# Side-chain substitutions in a minibinder for a response regulatory domain

Our target is a response regulatory domain-containing protein, with this sequence: MTSPSTILVVEDEPLVSMALVDDLETEGFVVIETANAAQAVKILETRSDIRIIITDVDMPGTMDGLMLAAAVADRWPPIRIIVVSGHRSVDITDIPDGSVFYSKPYRSAEIIETMNEMLA

And here is the 88-residue minibinder we start from: SSPFERNIIRFRESLVELAAGEGLKEAAEEIASRIIAVAERDGKLTLEEVLSFYEELQKGLSGASEELKGQIRMFMNHQIRKAKEAEQ

The two are predicted to dock like this:
Amino acid sequence: MTSPSTILVVEDEPLVSMALVDDLETEGFVVIETANAAQAVKILETRSDIRIIITDVDMPGTMDGLMLAAAVADRWPPIRIIVVSGHRSVDITDIPDGSVFYSKPYRSAEIIETMNEMLA
Amino acid sequence: SSPFERNIIRFRESLVELAAGEGLKEAAEEIASRIIAVAERDGKLTLEEVLSFYEELQKGLSGASEELKGQIRMFMNHQIRKAKEAEQ
């Protein structure tokens, strides 16, 4: 429980990403910051130490972020998934079972509490 | 340089680039330069300074898209929280 856990953050809004990453690093996590699903997949294919992915699924046609979450659930099942969205109408049945959803604006403290529960 | 100094420099770079895409580059540069000057002088920003700079961003970038305003709000709320924690 004392080794830092590695977190993959997928967020295309750089100011939002900066704020979240700073809070995660302050809590002792190692964070890999990516701006899109393609970068995230490349990281996932090259590393075996990622414990949690936090991904924004907001896009025109939100399927890219939802497709990433589905791919992670299928191809890297031990990885836990947190989904964030600014859309009020995201259909929760479209995210993988066992994933946790937060709407923007979120509070980093709530995400961190969930992450600690996921890693317990 | 400190994690704080790196974050504030990164903030300026990202804000100016985003604002430039909306025709607000000069306003963003002016506001960000003032924030950086205060941060460099003091090594930190007080809560009062953070709140004042958020007000400057809201006024100076009032023409920004809702997407950019939302990003600024998320970042500045983060800075407000950090400043409150530092003054405890």

Let's look at the site. A target helix presents a nonpolar stretch, P14, L15, V16, M18 and A19, followed by the polar D22, D23 and T26. Around it lie the target's E33, on a strand, and E13, P105 and Y106, in loops. The binder meets this surface with helices 1 and 4.

Every structure and binding outcome I describe is a computer prediction, not a measurement. We compare each candidate with the baseline, meaning the best design so far.

## I72->K

We begin on binder helix 4, where I72 just grazes the target's L15. With lysine there, predicted binding deteriorates sharply relative to the baseline. The model cannot place this variant reliably. Perhaps a charge is costly in a spot suited to a nonpolar side chain.

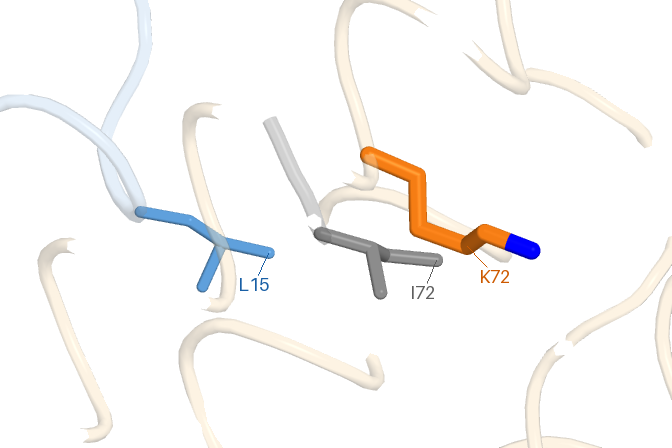
I72->K overlaid on the baseline pose near target L15, with the old side chain gray, the new one orange and the target blue. Dashes in these pictures mark polar contacts in a single prediction; the text follows the consensus of the predictions, so the two can differ.

## F75->L

Also on helix 4, F75 rests against the target's M18. Here's my read on F75->L: probably a large loss in predicted affinity. No dependable pose emerges. Leucine is still hydrophobic, so I infer that the ring's size or shape matters.

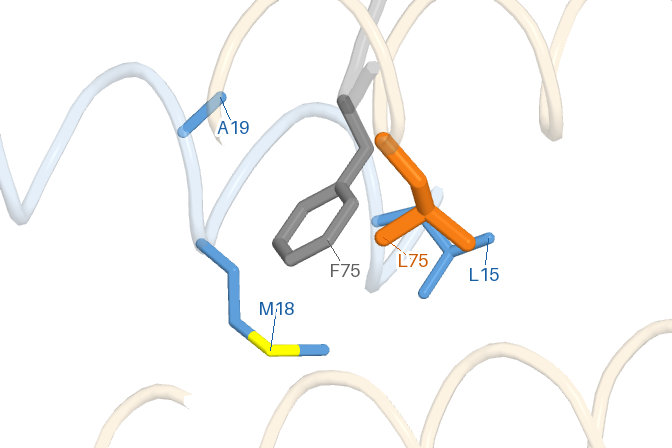
F75->L overlaid on the baseline pose, with target L15, M18 and A19.

## N7->L + E48->K

N7, on binder helix 1, hydrogen-bonds to the target's D22, while E48, on helix 3, has no lasting target contact. This variant is predicted to bind far more tightly than the baseline, and we carry both substitutions forward.

L7 lies against target M18 and D22, and K48 stays out of contact. Trading an exposed hydrogen bond for nonpolar packing is a plausible explanation, but neither substitution is tested alone.

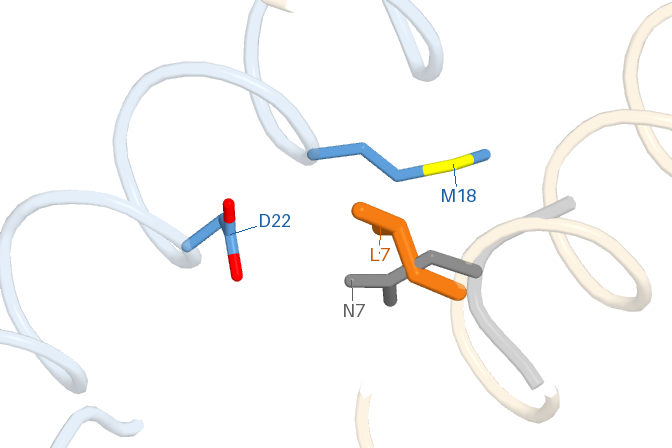
N7->L beside target M18 and D22.

## M74->F

In this baseline, M74 on helix 4 touches the target's V16. Here M74->F raises predicted binding, so we keep it. The ring reaches target V16, A19 and Y106, and its broader face probably fills the space between helix and loop better.

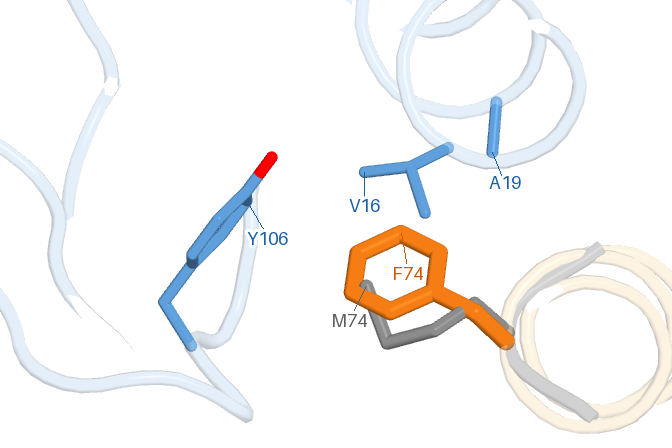
M74->F with target V16, A19 and Y106.

## R10->M

R10, on helix 1, leans on the target's M18 and forms a salt bridge with its E33. For R10->M, the prediction is a large affinity loss, and the binder finds no reliable placement. Methionine offers a long chain but no charge, which points to the missing salt bridge.

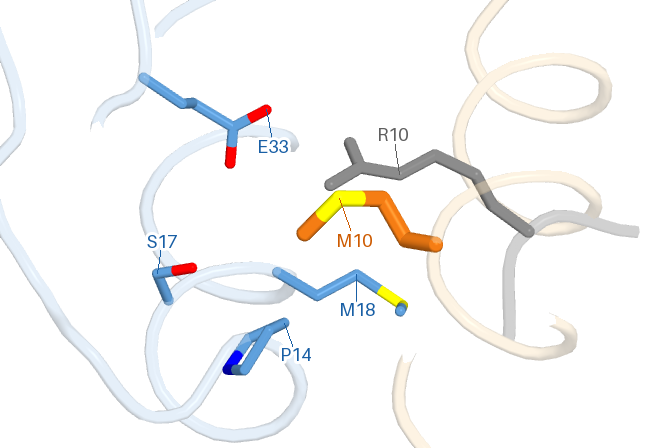
R10->M with target P14, S17, M18 and E33.

## Q79->L

Q79 sits on binder helix 4 without any persistent target contact. With leucine there, predicted binding improves, and this becomes our baseline.

L79 makes no steady contact either, but the binder's F75 now also reaches target A19. Leucine may stabilize the helix or nudge that ring, one turn away, so the effect looks indirect.

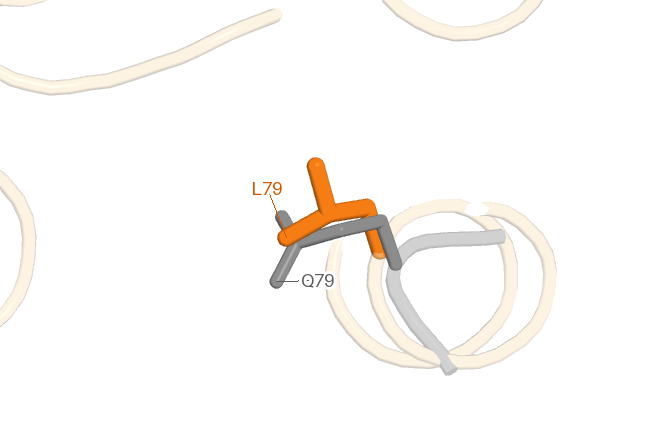
Q79->L, with no target residue near enough to show.

## R10->E

We return to the binder's R10, which contacts target M18 and pairs with E33. My read on R10->E is a steep drop in predicted affinity. There is no trustworthy pose to inspect, but an acid facing the target's E33 would presumably turn attraction into repulsion.

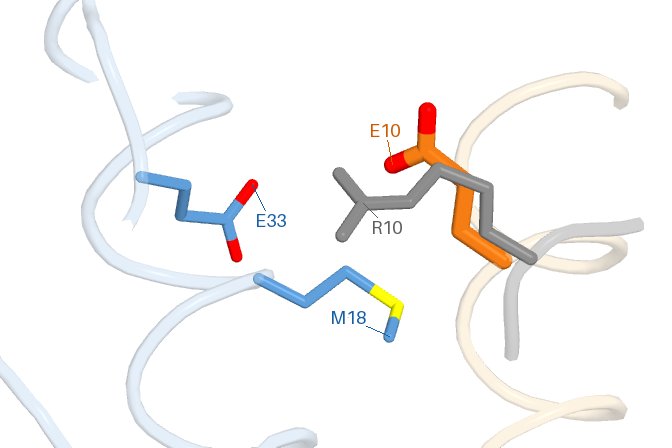
R10->E overlaid on the baseline pose, with target M18 and E33.

## F11->V

Next door on helix 1, F11 sits against the target's L15. The F11->V variant is expected to bind less tightly than the baseline. Valine loses that contact and only brushes target M18, probably because it is too short to span the gap.

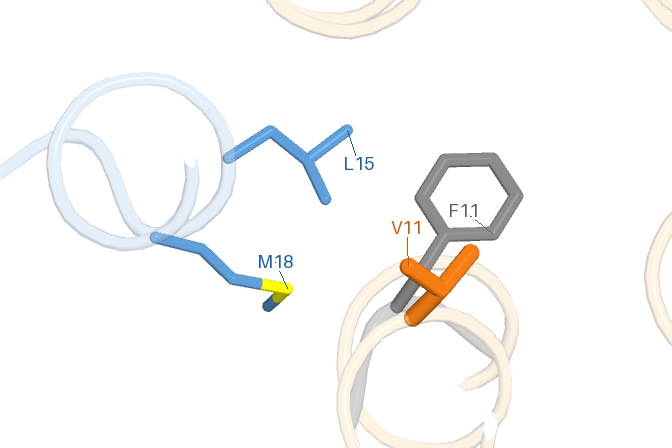
F11->V near target L15 and M18.

## F11->H + E67->Q

This candidate changes both F11, which covers target L15, and E67 on binder helix 4, which skims target E13. Here the pair greatly lowers predicted binding.

H11 meets target M18 instead. Meanwhile the binder's F74 loses target P105, and its F75 loses target M18 and A19. A more polar ring may unsettle the hydrophobic cluster, though I can't separate the two substitutions.

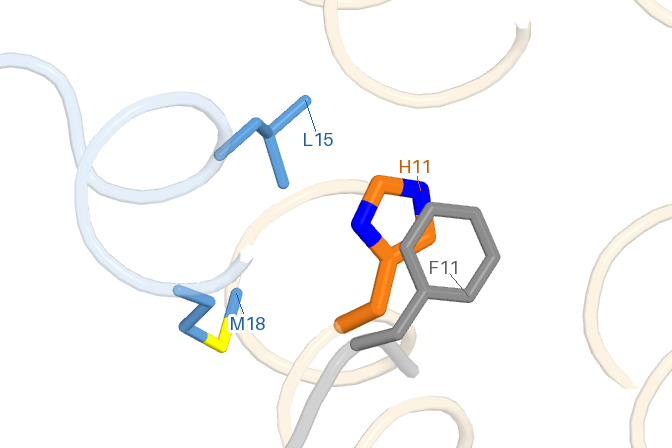
F11->H near target L15 and M18.

## L7->K + L18->W

Both leucines are on binder helix 1: L7 touches target M18 and D22, and L18 touches target P14 and L15. The prediction for this variant is a large affinity loss.

K7 forms a salt bridge with target D22 but leaves M18, and the binder's K82 loses its own bridge to D22. W18 keeps only target P14, which the binder's S14 now touches too, and binder E67 comes close to the like-charged target E13. The new bridge apparently can't offset these combined changes.

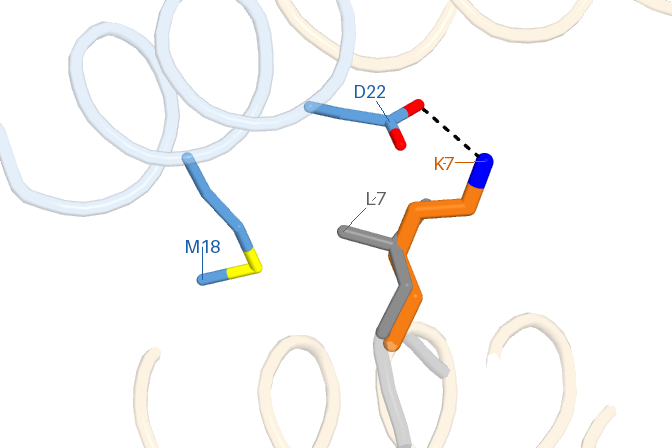
L7->K beside target M18 and D22.

## K82->A

K82, late in helix 4, makes a salt bridge to the target's D22 and a hydrogen bond to its T26. With alanine, predicted binding deteriorates badly, and the pose becomes uncertain. A methyl group can supply neither interaction, which is the likely cause.

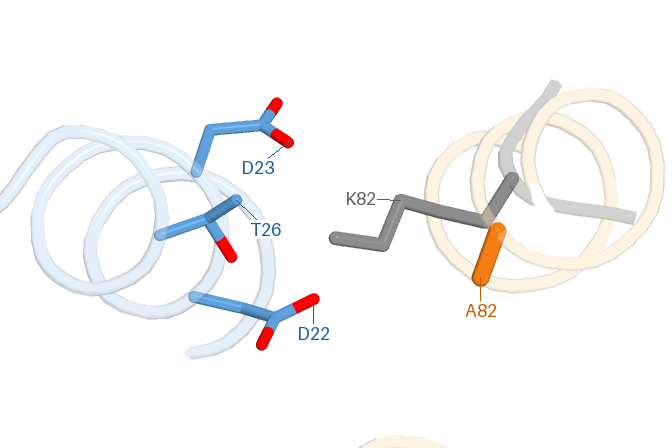
K82->A overlaid on the baseline pose, with target D22, D23 and T26.

## L18->F + Q71->Y

The binder's L18 covers target P14 and L15. Its Q71, on helix 4, fits against target E13 and L15 and hydrogen-bonds to the L15 backbone. My read on this pair is a major loss in predicted affinity. The model settles on no clear arrangement. Two larger rings may crowd this end of the site, though either could be responsible.

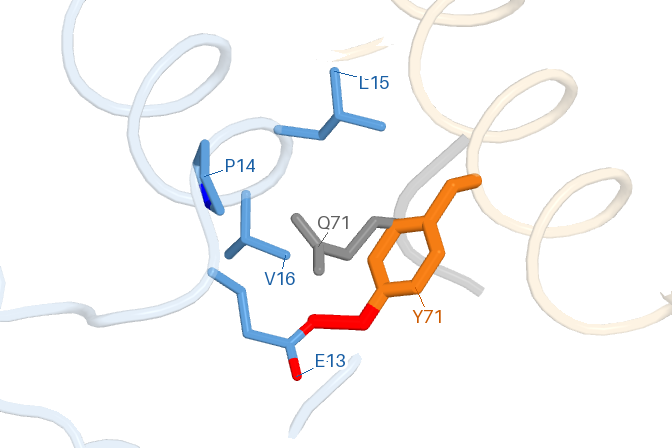
Q71->Y with target E13, P14, L15 and V16.

## R10->D + F11->I

Now two helix 1 neighbors change together: R10, which engages target M18 and E33, and F11, which engages target L15. The variant should, by prediction, bind far less tightly than the baseline. It yields no credible pose. The result fits what we saw separately with an acid at position 10 and a smaller branched residue at 11.

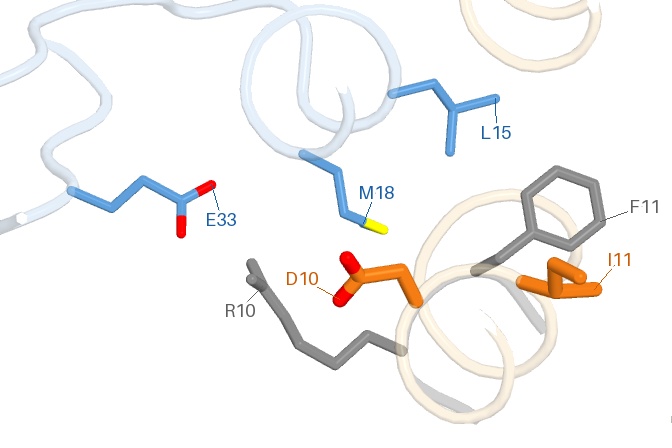
R10->D + F11->I overlaid on the baseline pose, with target L15, M18 and E33.

## R10->A + F75->I

The binder's R10 and F75 both touch target M18; R10 also bridges to target E33, and F75 reaches target A19. Here the substitutions lower modelled binding considerably.

A10 still touches target M18, and I75 contacts target L15, M18 and A19. But the salt bridge is gone, and binder F74 loses target P105. Nonpolar contact alone seems insufficient, although both substitutions may contribute.

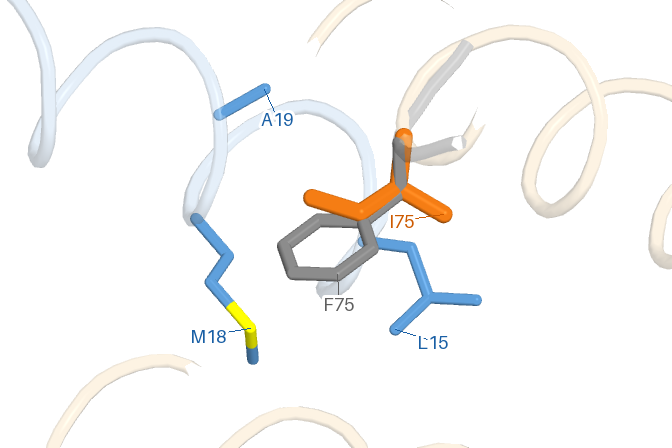
F75->I with target L15, M18 and A19.

## L15->N

This is the binder's own L15, on helix 1, which only brushes the target's L15. For L15->N, we get a large predicted affinity loss.

N15 has no stable target contact, and binder L18 comes off target L15, even as binder R6 picks up target D22, E25 and T26. I suspect the leucine supports the binder's own packing, which polar asparagine, a poor helix former, would disturb.

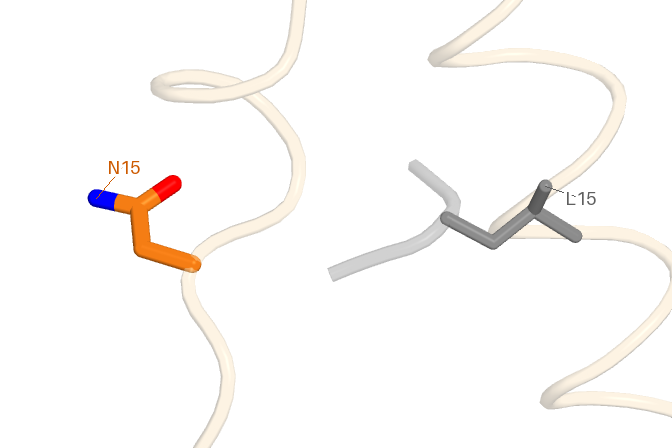
L15->N with the old binder overlaid on the new pose, and no target residue close enough to draw.

## S33->D + R73->E

The binder's S33, on helix 2, and R73, on helix 4, have no regular contact with the target. With acids at both, predicted binding persists about unchanged, and we keep the existing baseline. Neither new residue engages the target, which probably explains why these charges are tolerated.

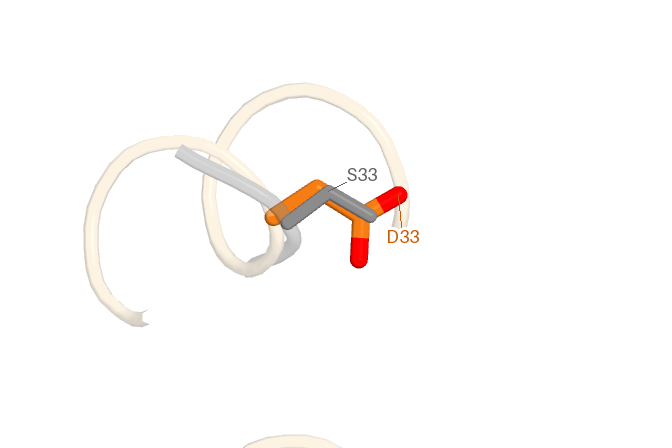
S33->D, with no target residue within drawing range.

## Q71->M

Recall that the binder's Q71 touches target E13 and L15 and hydrogen-bonds to the latter's backbone. My read on Q71->M is a large fall in computed affinity. The binder adopts a different pose, with M71 against the target's M67. Methionine is similar in length but lacks the amide, suggesting that the hydrogen bond helps hold the binder in register.

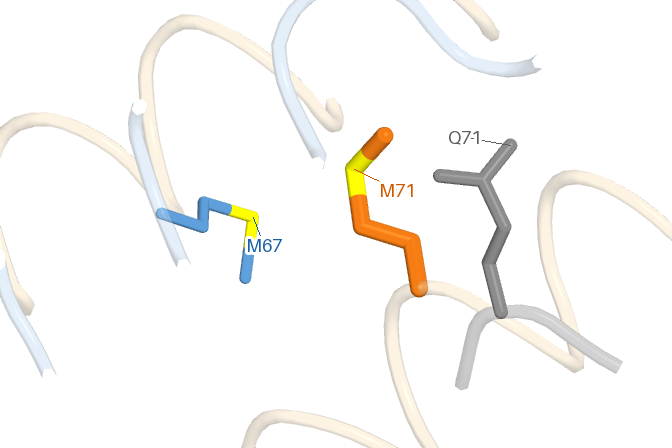
Q71->M near target M67, with the old binder overlaid on the new pose.

## L7->W + R10->M

On binder helix 1, L7 contacts target M18 and D22, and R10 contacts target M18 and E33. This variant is expected to bind much less tightly than the baseline.

W7 spreads across target M18, V21 and D22, hydrogen-bonding to D22, and binder R6 gains a salt bridge to target E25. M10 keeps target M18 but loses E33. Since R10->M does badly alone, we can't pin this on tryptophan.

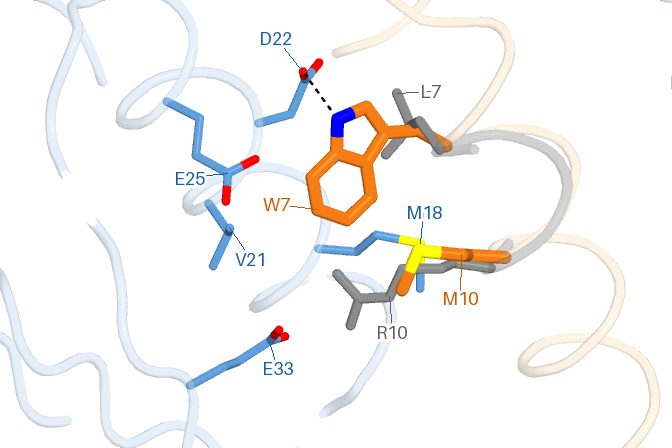
L7->W + R10->M with target M18, V21, D22, E25 and E33.

## Q71->F + F75->Y

On binder helix 4, Q71 meets target E13 and L15, while F75 lies over target M18 and A19. Here the two substitutions sharply lower predicted binding, leaving no convincing pose. Phenylalanine cannot make glutamine's hydrogen bond, and tyrosine brings a hydroxyl to a nonpolar patch, so either could hurt.

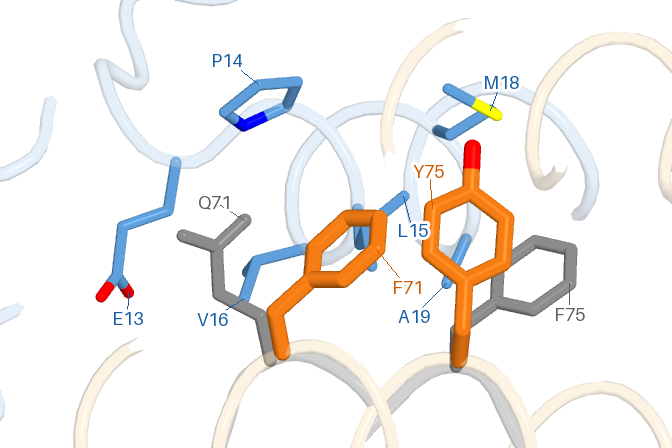
Q71->F + F75->Y overlaid on the baseline pose, with target E13, P14, L15, V16, M18 and A19.

## What this target wants from a binder

The best design carries N7->L + E48->K + M74->F + Q79->L. Its interface is modelled with confidence, and it is predicted to bind far better than the start.

Here is its sequence: SSPFERLIIRFRESLVELAAGEGLKEAAEEIASRIIAVAERDGKLTLKEVLSFYEELQKGLSGASEELKGQIRFFMNHLIRKAKEAEQ

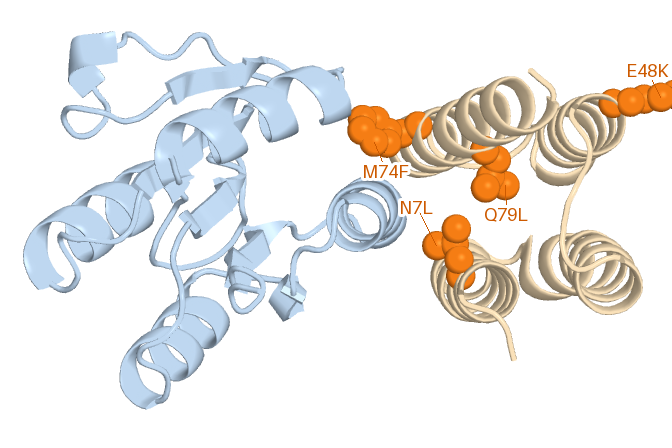
The whole final complex, with the target pale blue, the binder pale orange and the side chains that differ from the start as orange spheres.

So what should you take away? Over the target's nonpolar stretch, the predictions favor well-fitted hydrophobic side chains. The binder has phenylalanine at 11 for target L15, at 75 for target M18 and A19, and at 74 for target V16, A19, P105 and Y106. Leucines at binder positions 7 and 18 flank these rings, though our evidence there comes from paired substitutions. Leucines at binder positions 15 and 79 seem to help indirectly.

Around that center, the predictions favor specific polar partners. The binder's R10 pairs with target E33, its K82 with target D22 and T26, and its Q71 with the backbone of target L15. Binder H78 and R81 also engage the target's acidic D22 and D23 patch, but no candidate tests them.

They argue against shrinking the rings at binder positions 11 and 75, removing the positive charge at 10 or 82, giving up the amide at 71, or putting polar residues at 15 and 72. And judge any new contact by what is lost alongside it, because several candidates gain one and are still predicted to bind far more weakly.